Engineer: The target is the calcium/calmodulin-dependent protein kinase II association-domain domain-containing protein, from bacteria.

Target sequence: MEKTDDILIDQKGASQQFTEEQQSVLKTMDKWIKAVTTTDPETVAKLYAKDAVFWGTVSPFLRTTPQGTKDYFEHFMGLEHLNAIYYKPMVRVYGDIAVNSGYYTFFHEKDGKMMSIPARYTFVYRKDSDGEWYIIDHHSSAVPQNV

Starting binder: MFFFKVSPKFTLDYFELFIEELRKMGEKESVKEPVEKLLYNKYSEEEWKDILQKLIEKFPDFKEVLEEVKEAIESQ

Predicted starting complex, target first:
């Protein structure tokens, strides 16, 4: 319950304003962060459209079905004390399609040690007839180490 | 957010890892918004001041940006 409810992370620079439509996309991002960190794979999977494709940070495989996406999160959300922040979201809206690119870091505990998985993301959303944004594409990759 | 327990100790540990990550990336400024929002929304004044002080002591190279976080929280 002390979980952050929908911290809206502003874009950087001199202006930190998002349009109303960009804010609606970021609310979907906030829902995603909340769902992933609450150990509820079904809730996370429902944020993805049925036709979504998904590259997860910690899996080598493209997920092309709702079951594949849910399976990923069933494994990922087994991490102990999972938490996350995101930052520097760049939101672009094109009618019923939106793109959110940015960074997130996942934190978890392993063998009594606090660990992090820094990563970069792009989400592509489609606005459905109910007025809500659903993920149709999601690519997540770890921040490169020593390129 | 966060964490079920949102205890200052866990938050401090996560921020330390985040700062180390940002240092490796050369992205000190990226610390400001997430830390400001988390501290402002989840902690009392005494708690977030203590967290920031401990971070500044541990990461003197981030002192300037963390002082900007402190000022940003105080201006709200």
């Amino acid at each position: 319950m002390e979980k952050t409810d929908d911290i809206l992370i502003d874009q950087k620079g001199a202006s930190q304003q998002f349009t109303e439509e960009q804010q609606s996309v970021l609310k979907t991002m906030d829902k995603w962060i909340k769902a992933v960190t609450t150990t509820d794979p079904e809730t996370v999977a429902k944020l993805y459209a049925k036709d979504a494709v998904f590259w997860g940070t910690v899996s080598p495989f493209l997920r092309t079905t709702p079951q594949g996406t849910k399976d990923y999160f069933e494994h990922f959300m087994g991490l102990e004390h999972l938490n996350a922040i995101y930052y520097k979201p760049m939101v672009r809206v094109y009618g019923d399609i939106a793109v959110n690119s940015g960074y997130y870091t996942f934190f978890h505990e392993k063998d009594g040690k606090m660990m992090s998985i820094p990563a970069r993301y792009t989400f592509v959303y489609r606005k459905d007839s109910d007025g809500e944004w659903y993920i149709i594409d999601h690519h997540s990759s770890a921040v490169p180490q020593n390129v | 957010m966060f964490f079920f327990k949102v205890s200052p100790k866990f938050t401090l540990d996560y921020f330390e890892l985040f700062i180390e990550e940002l240092r490796k990336m050369g992205e000190k400024e990226s610390v400001k918004e997430p830390v400001e929002k988390l501290l402002y929304n989840k902690y009392s004044e005494e708690e977030w001041k203590d967290i920031l002080q401990k971070l500044i002591e541990k990461f003197p190279d981030f002192k300037e940006v963390l002082e900007e976080v402190k000022e940003a929280i105080e201006s709200q």

All structures and changes in binding here are predictions, not measurements.

What does L17F, in the binder's first helix, do?

Analyst: Predicted binding is reduced, so the starting design remains the parent. L17 rests against target M114, M115 and S116, whereas the variant cannot be placed reliably. The ring may be too bulky there.

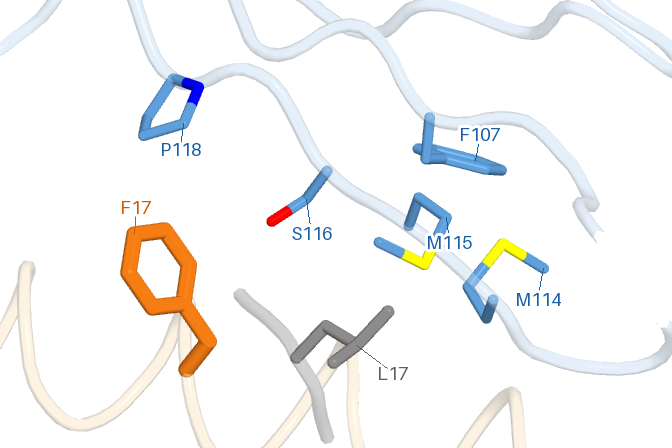
L17F near target F107, M114, M115, S116 and P118, with the old side chain gray, the new orange and target residues blue. Each close-up shows one of several predicted models, with close polar atoms joined by dashes; the text follows the consensus of the predictions, so the two can differ.

Engineer: And F10I, in the same helix?

Analyst: It is a better predicted binder and becomes the parent. Both side chains touch target M114, but binder F3 gains contact with target I85, so the benefit may be indirect.

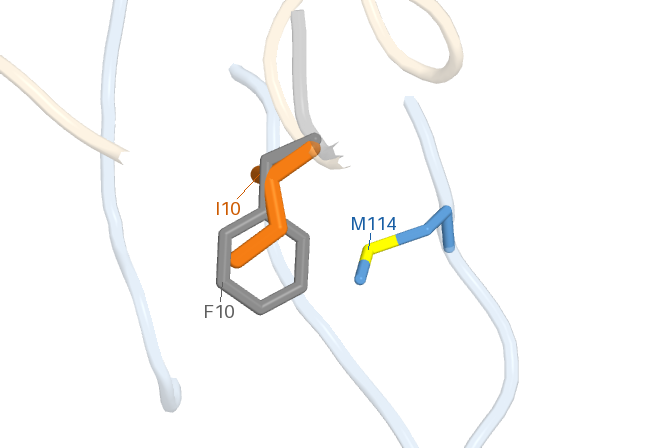
F10I beside target M114.

Engineer: What about L38I, in the second helix?

Analyst: Predicted binding improves, and the change is kept. Leucine only grazes target I85, while isoleucine packs against it, suggesting that its branching fits this hydrophobic spot better.

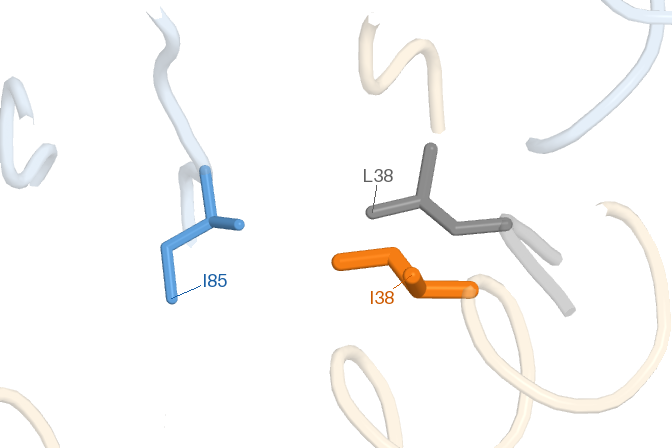
L38I beside target I85.

Engineer: How does F3Y, in the N-terminal loop, fare with L17I?

Analyst: This is a far poorer predicted binder. The binder shifts, and its residue 3 leaves target N83 and I85 for K34. Binder residue 17 retains target F107 but loses M114, M115 and S116. Either change could be responsible.

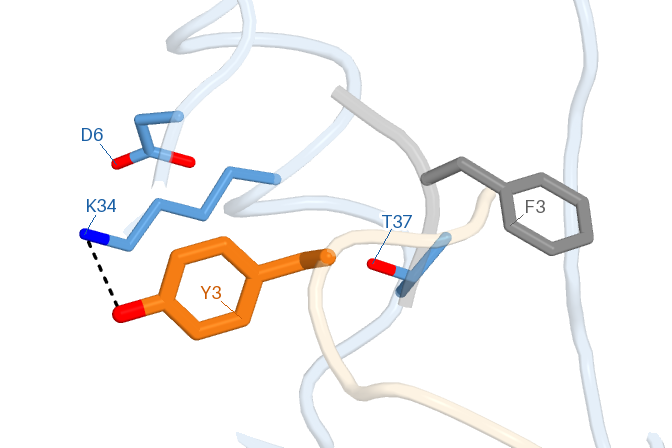
F3Y near target D6, K34 and T37, with the old binder laid onto the new pose.

Engineer: What happens with F18D and E36D, one in each helix?

Analyst: Predicted binding falls sharply, and no dependable pose emerges. Binder F18 lies against target I85, Y87 and F107, while binder E36 has no consistent contact. Burying a charge in that hydrophobic patch is the likelier cause, though this trial doesn't isolate it.

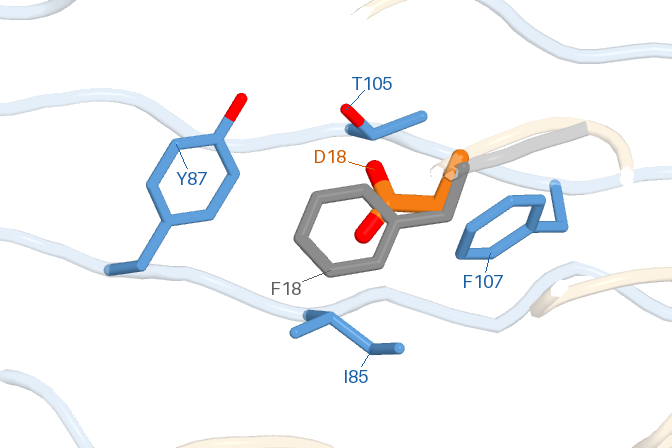
F18D with target I85, Y87, T105 and F107.

Engineer: And L17F on the current parent?

Analyst: Predicted binding is greatly reduced. The ring keeps target M114 and S116 but loses F107 and M115. Binder D13, Y14 and F18 also lose interactions, as though the larger residue pushes its neighbours away.

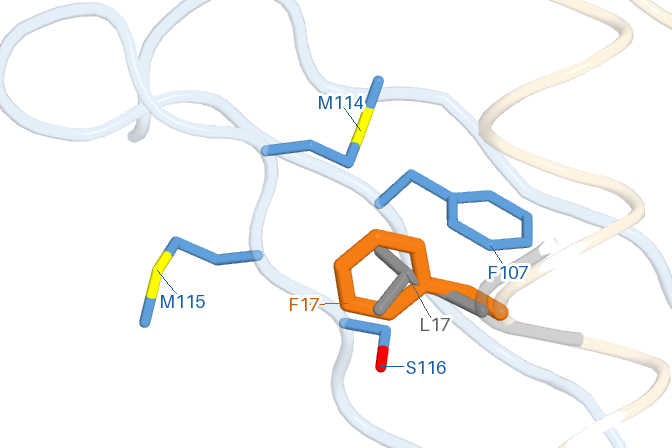
L17F with target F107, M114, M115 and S116.

Engineer: What do F3Y and F4W do together in the loop?

Analyst: They make a poorer predicted binder. In a shifted pose, binder W4 takes over target N83 and I85 from binder residue 3, which moves to target T38. Binder F2 loses target D30, I33 and T38. The loop seems to rearrange, but neither change can be blamed alone.

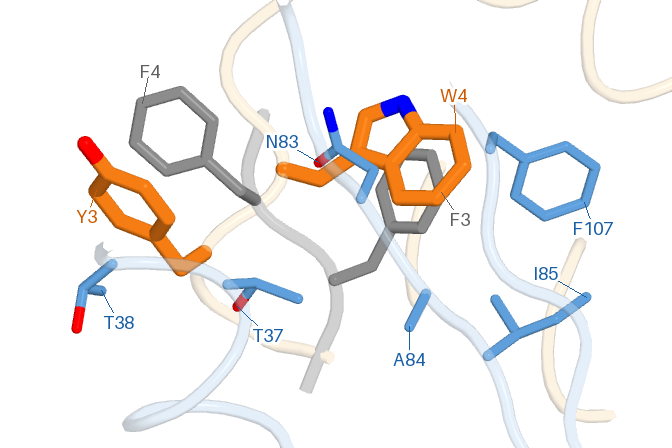
F4W and F3Y with target T37, T38, N83, A84, I85 and F107.

Engineer: How about M1L, at the N-terminus, with L17R?

Analyst: Predicted binding drops steeply. Binder residue 1 keeps its backbone hydrogen bond to target D30 and its contact with Y86. The arginine retains target F107 and M114 but loses M115 and S116, making L17R the stronger suspect, perhaps because its charge suits this nonpolar patch poorly.

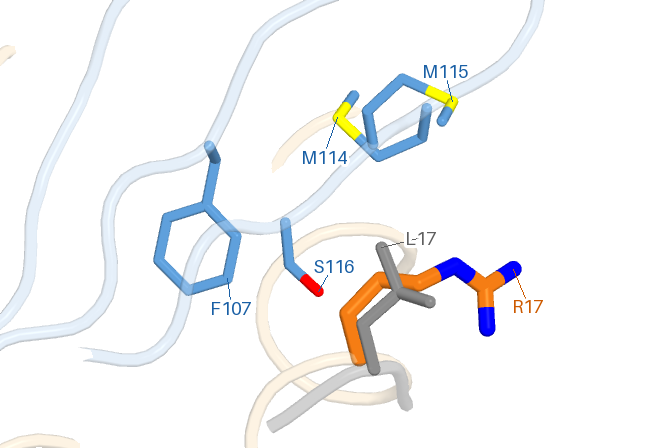
L17R with target F107, M114, M115 and S116.

Engineer: And E21L, in the first helix?

Analyst: Predicted binding is reduced. Leucine still touches target P118 but cannot make glutamate's hydrogen bonds to Y87 and T105, probably leaving those target hydroxyls without a partner.

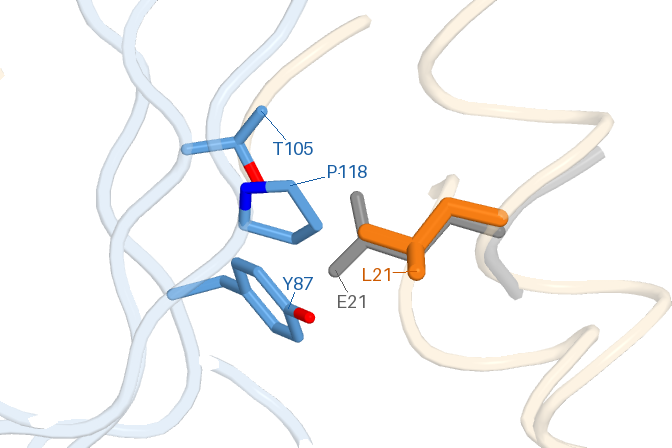
E21L with target Y87, T105 and P118.

Engineer: What does F18I do?

Analyst: It gives a much poorer predicted binder with no reliable placement. Hydrophobicity alone appears insufficient, and spanning target I85, Y87 and F107 may take a broad aromatic ring.

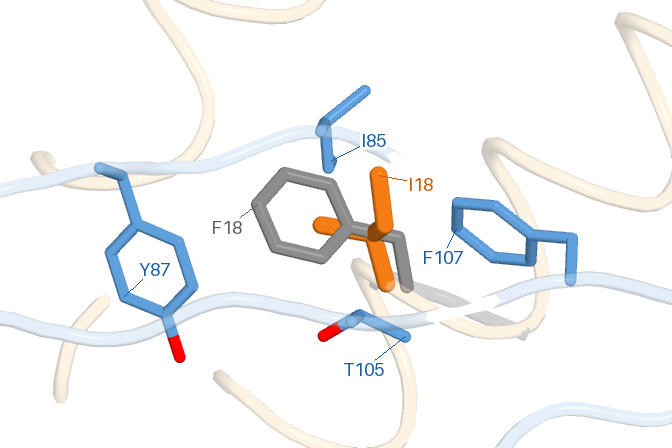
F18I laid onto the parent's pose, with target I85, Y87, T105 and F107.

Engineer: What about F4A with E27D, which lies between the helices?

Analyst: Predicted binding is improved, and both changes carry forward. Alanine gives up target T38 but preserves the backbone hydrogen bond to N83, while aspartate maintains the salt bridge to target K88. These contacts don't explain the gain.

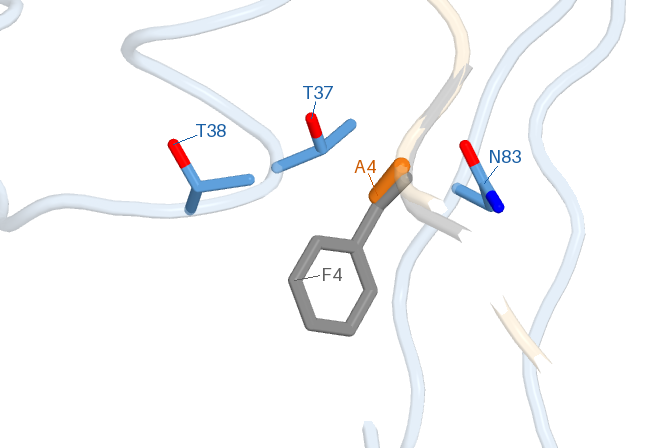
F4A with target T37, T38 and N83.

Engineer: And M25R, late in the first helix?

Analyst: Predicted binding is essentially unchanged, so the parent keeps methionine. Arginine preserves contact with target Y103 and adds a hydrogen bond to Y87, whose value may be offset by the cost of shedding water.

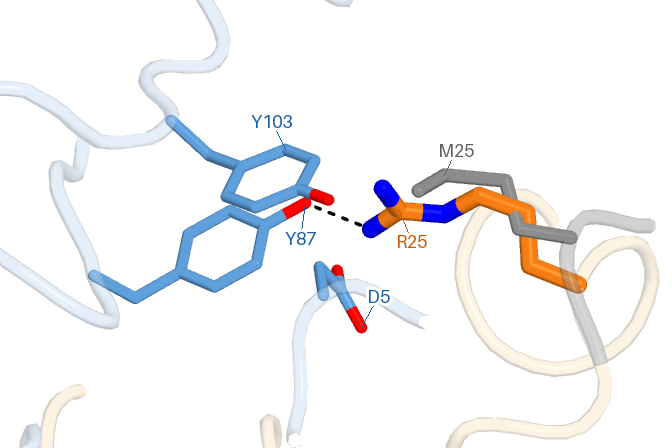
M25R with target D5, Y87 and Y103.

Engineer: How does F2K fare in the N-terminal loop?

Analyst: It is a far poorer predicted binder. F2 nestles against target I33, K34 and T38, with a backbone hydrogen bond to D30. Lysine only brushes this region, possibly repelled by target K34. The pose shifts, and binder F15 and I38 leave target I85.

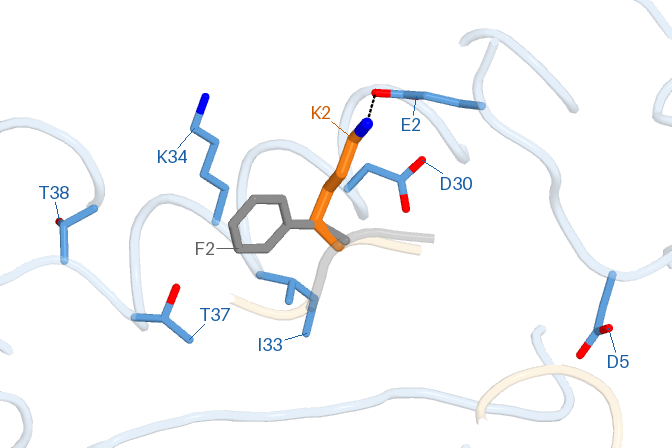
F2K with target E2, D5, D30, I33, K34, T37 and T38.

Engineer: What about D13A in the first helix with V35F in the second?

Analyst: Predicted binding improves, making this the parent. Alanine keeps aspartate's contact with target M114, and phenylalanine just reaches target I85, where valine had no steady contact. Binder Y14 gains target H108, and binder F18 and E21 gain packing against target T105. The first helix may sit more snugly, though neither change earns the credit alone.

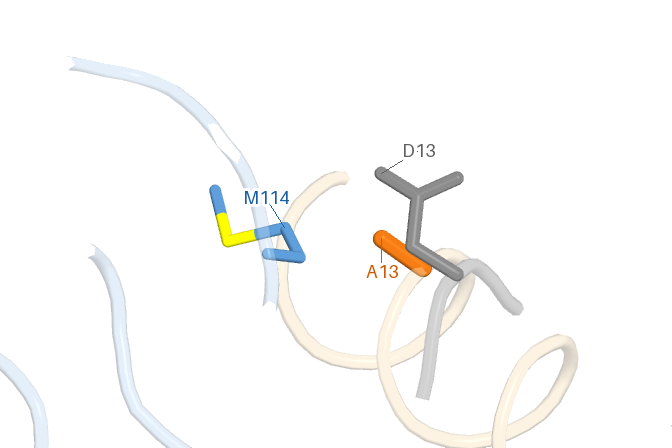
D13A beside target M114.

Engineer: And F2L with Y14H, a first-helix change?

Analyst: Predicted binding is much reduced. Leucine holds only target K34. Histidine keeps only target F107, losing tyrosine's hydrogen bond to the H81 backbone and its contacts with N83, H108 and M114. Both smaller residues may lack reach, but their effects aren't separated.

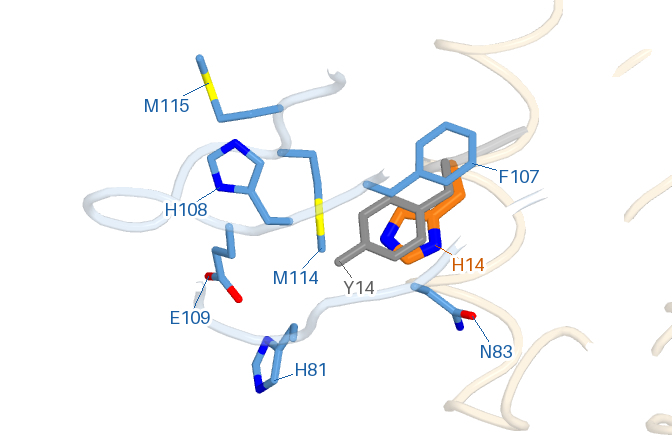
Y14H with target H81, N83, F107, H108, E109, M114 and M115.

Engineer: What does F2D do?

Analyst: It makes a poorer predicted binder. Aspartate forms a salt bridge with target K34 but loses I33, T38 and the backbone bond to D30. Complementary charge apparently cannot replace the ring's packing.

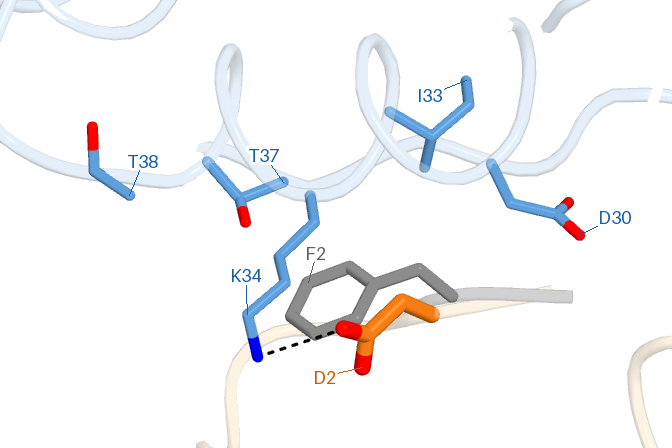
F2D with target D30, I33, K34, T37 and T38.

Engineer: And F3E, beside it?

Analyst: Predicted binding is reduced. Glutamate trades packing against target N83 and I85 for contact with K34 and a backbone hydrogen bond to N83. Binder F2 leaves target D30, I33 and K34, suggesting that binder F3 helps position the loop.

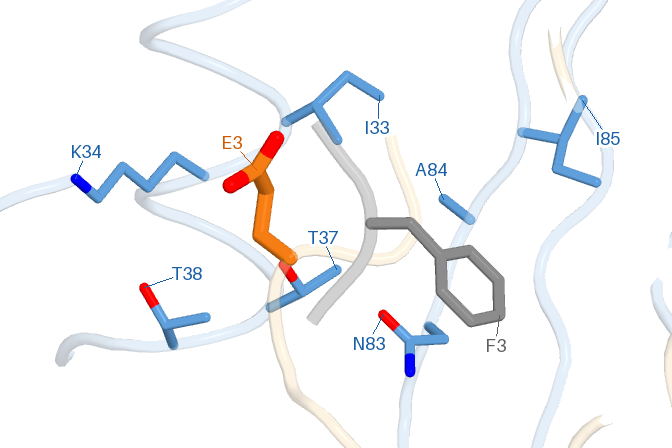
F3E with target I33, K34, T37, T38, N83, A84 and I85.

Engineer: Which design is best overall?

Analyst: The one carrying F4A, F10I, D13A, E27D, V35F and L38I. It is a far better predicted binder than the start, with a confidently modelled interface.

Final binder: MFFAKVSPKITLAYFELFIEELRKMGDKESVKEPFEKILYNKYSEEEWKDILQKLIEKFPDFKEVLEEVKEAIESQ

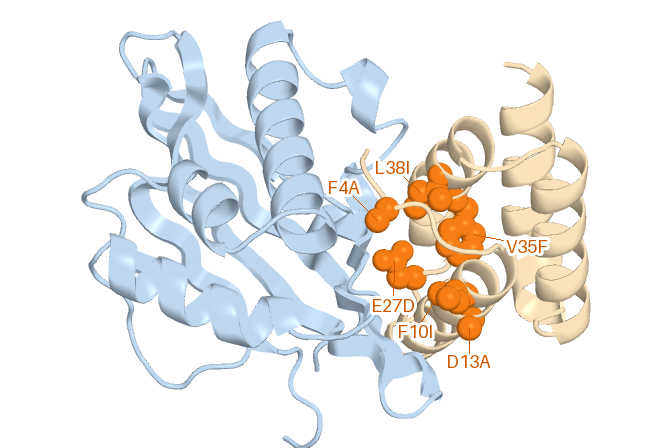
The whole final complex, with the target pale blue, the binder pale orange and side chains that differ from the start as orange spheres.

Engineer: What does this target want from a binder?

Analyst: The predictions favor a closely fitted, mostly hydrophobic first helix. That means phenylalanine at binder position 18 over target I85, Y87 and F107, leucine at 17 against target F107 and M114 through S116, and probably tyrosine at 14 reaching the target H81 backbone. Glutamate at 21 supplies hydrogen bonds to target Y87 and T105.

In the binder's N-terminal loop, they favor phenylalanine at 2 against target I33, K34 and T38, and at 3 against target N83 and I85. Position 4 bonds through its backbone and can be small. Elsewhere, isoleucine suits binder positions 10 and 38, beside target M114 and I85 respectively, and an acidic residue at 27 pairs with target K88.

They disfavor charge in place of the binder's rings at 2, 3 and probably 18, phenylalanine at 17, isoleucine at 18, and giving up the hydrogen bonds at 21.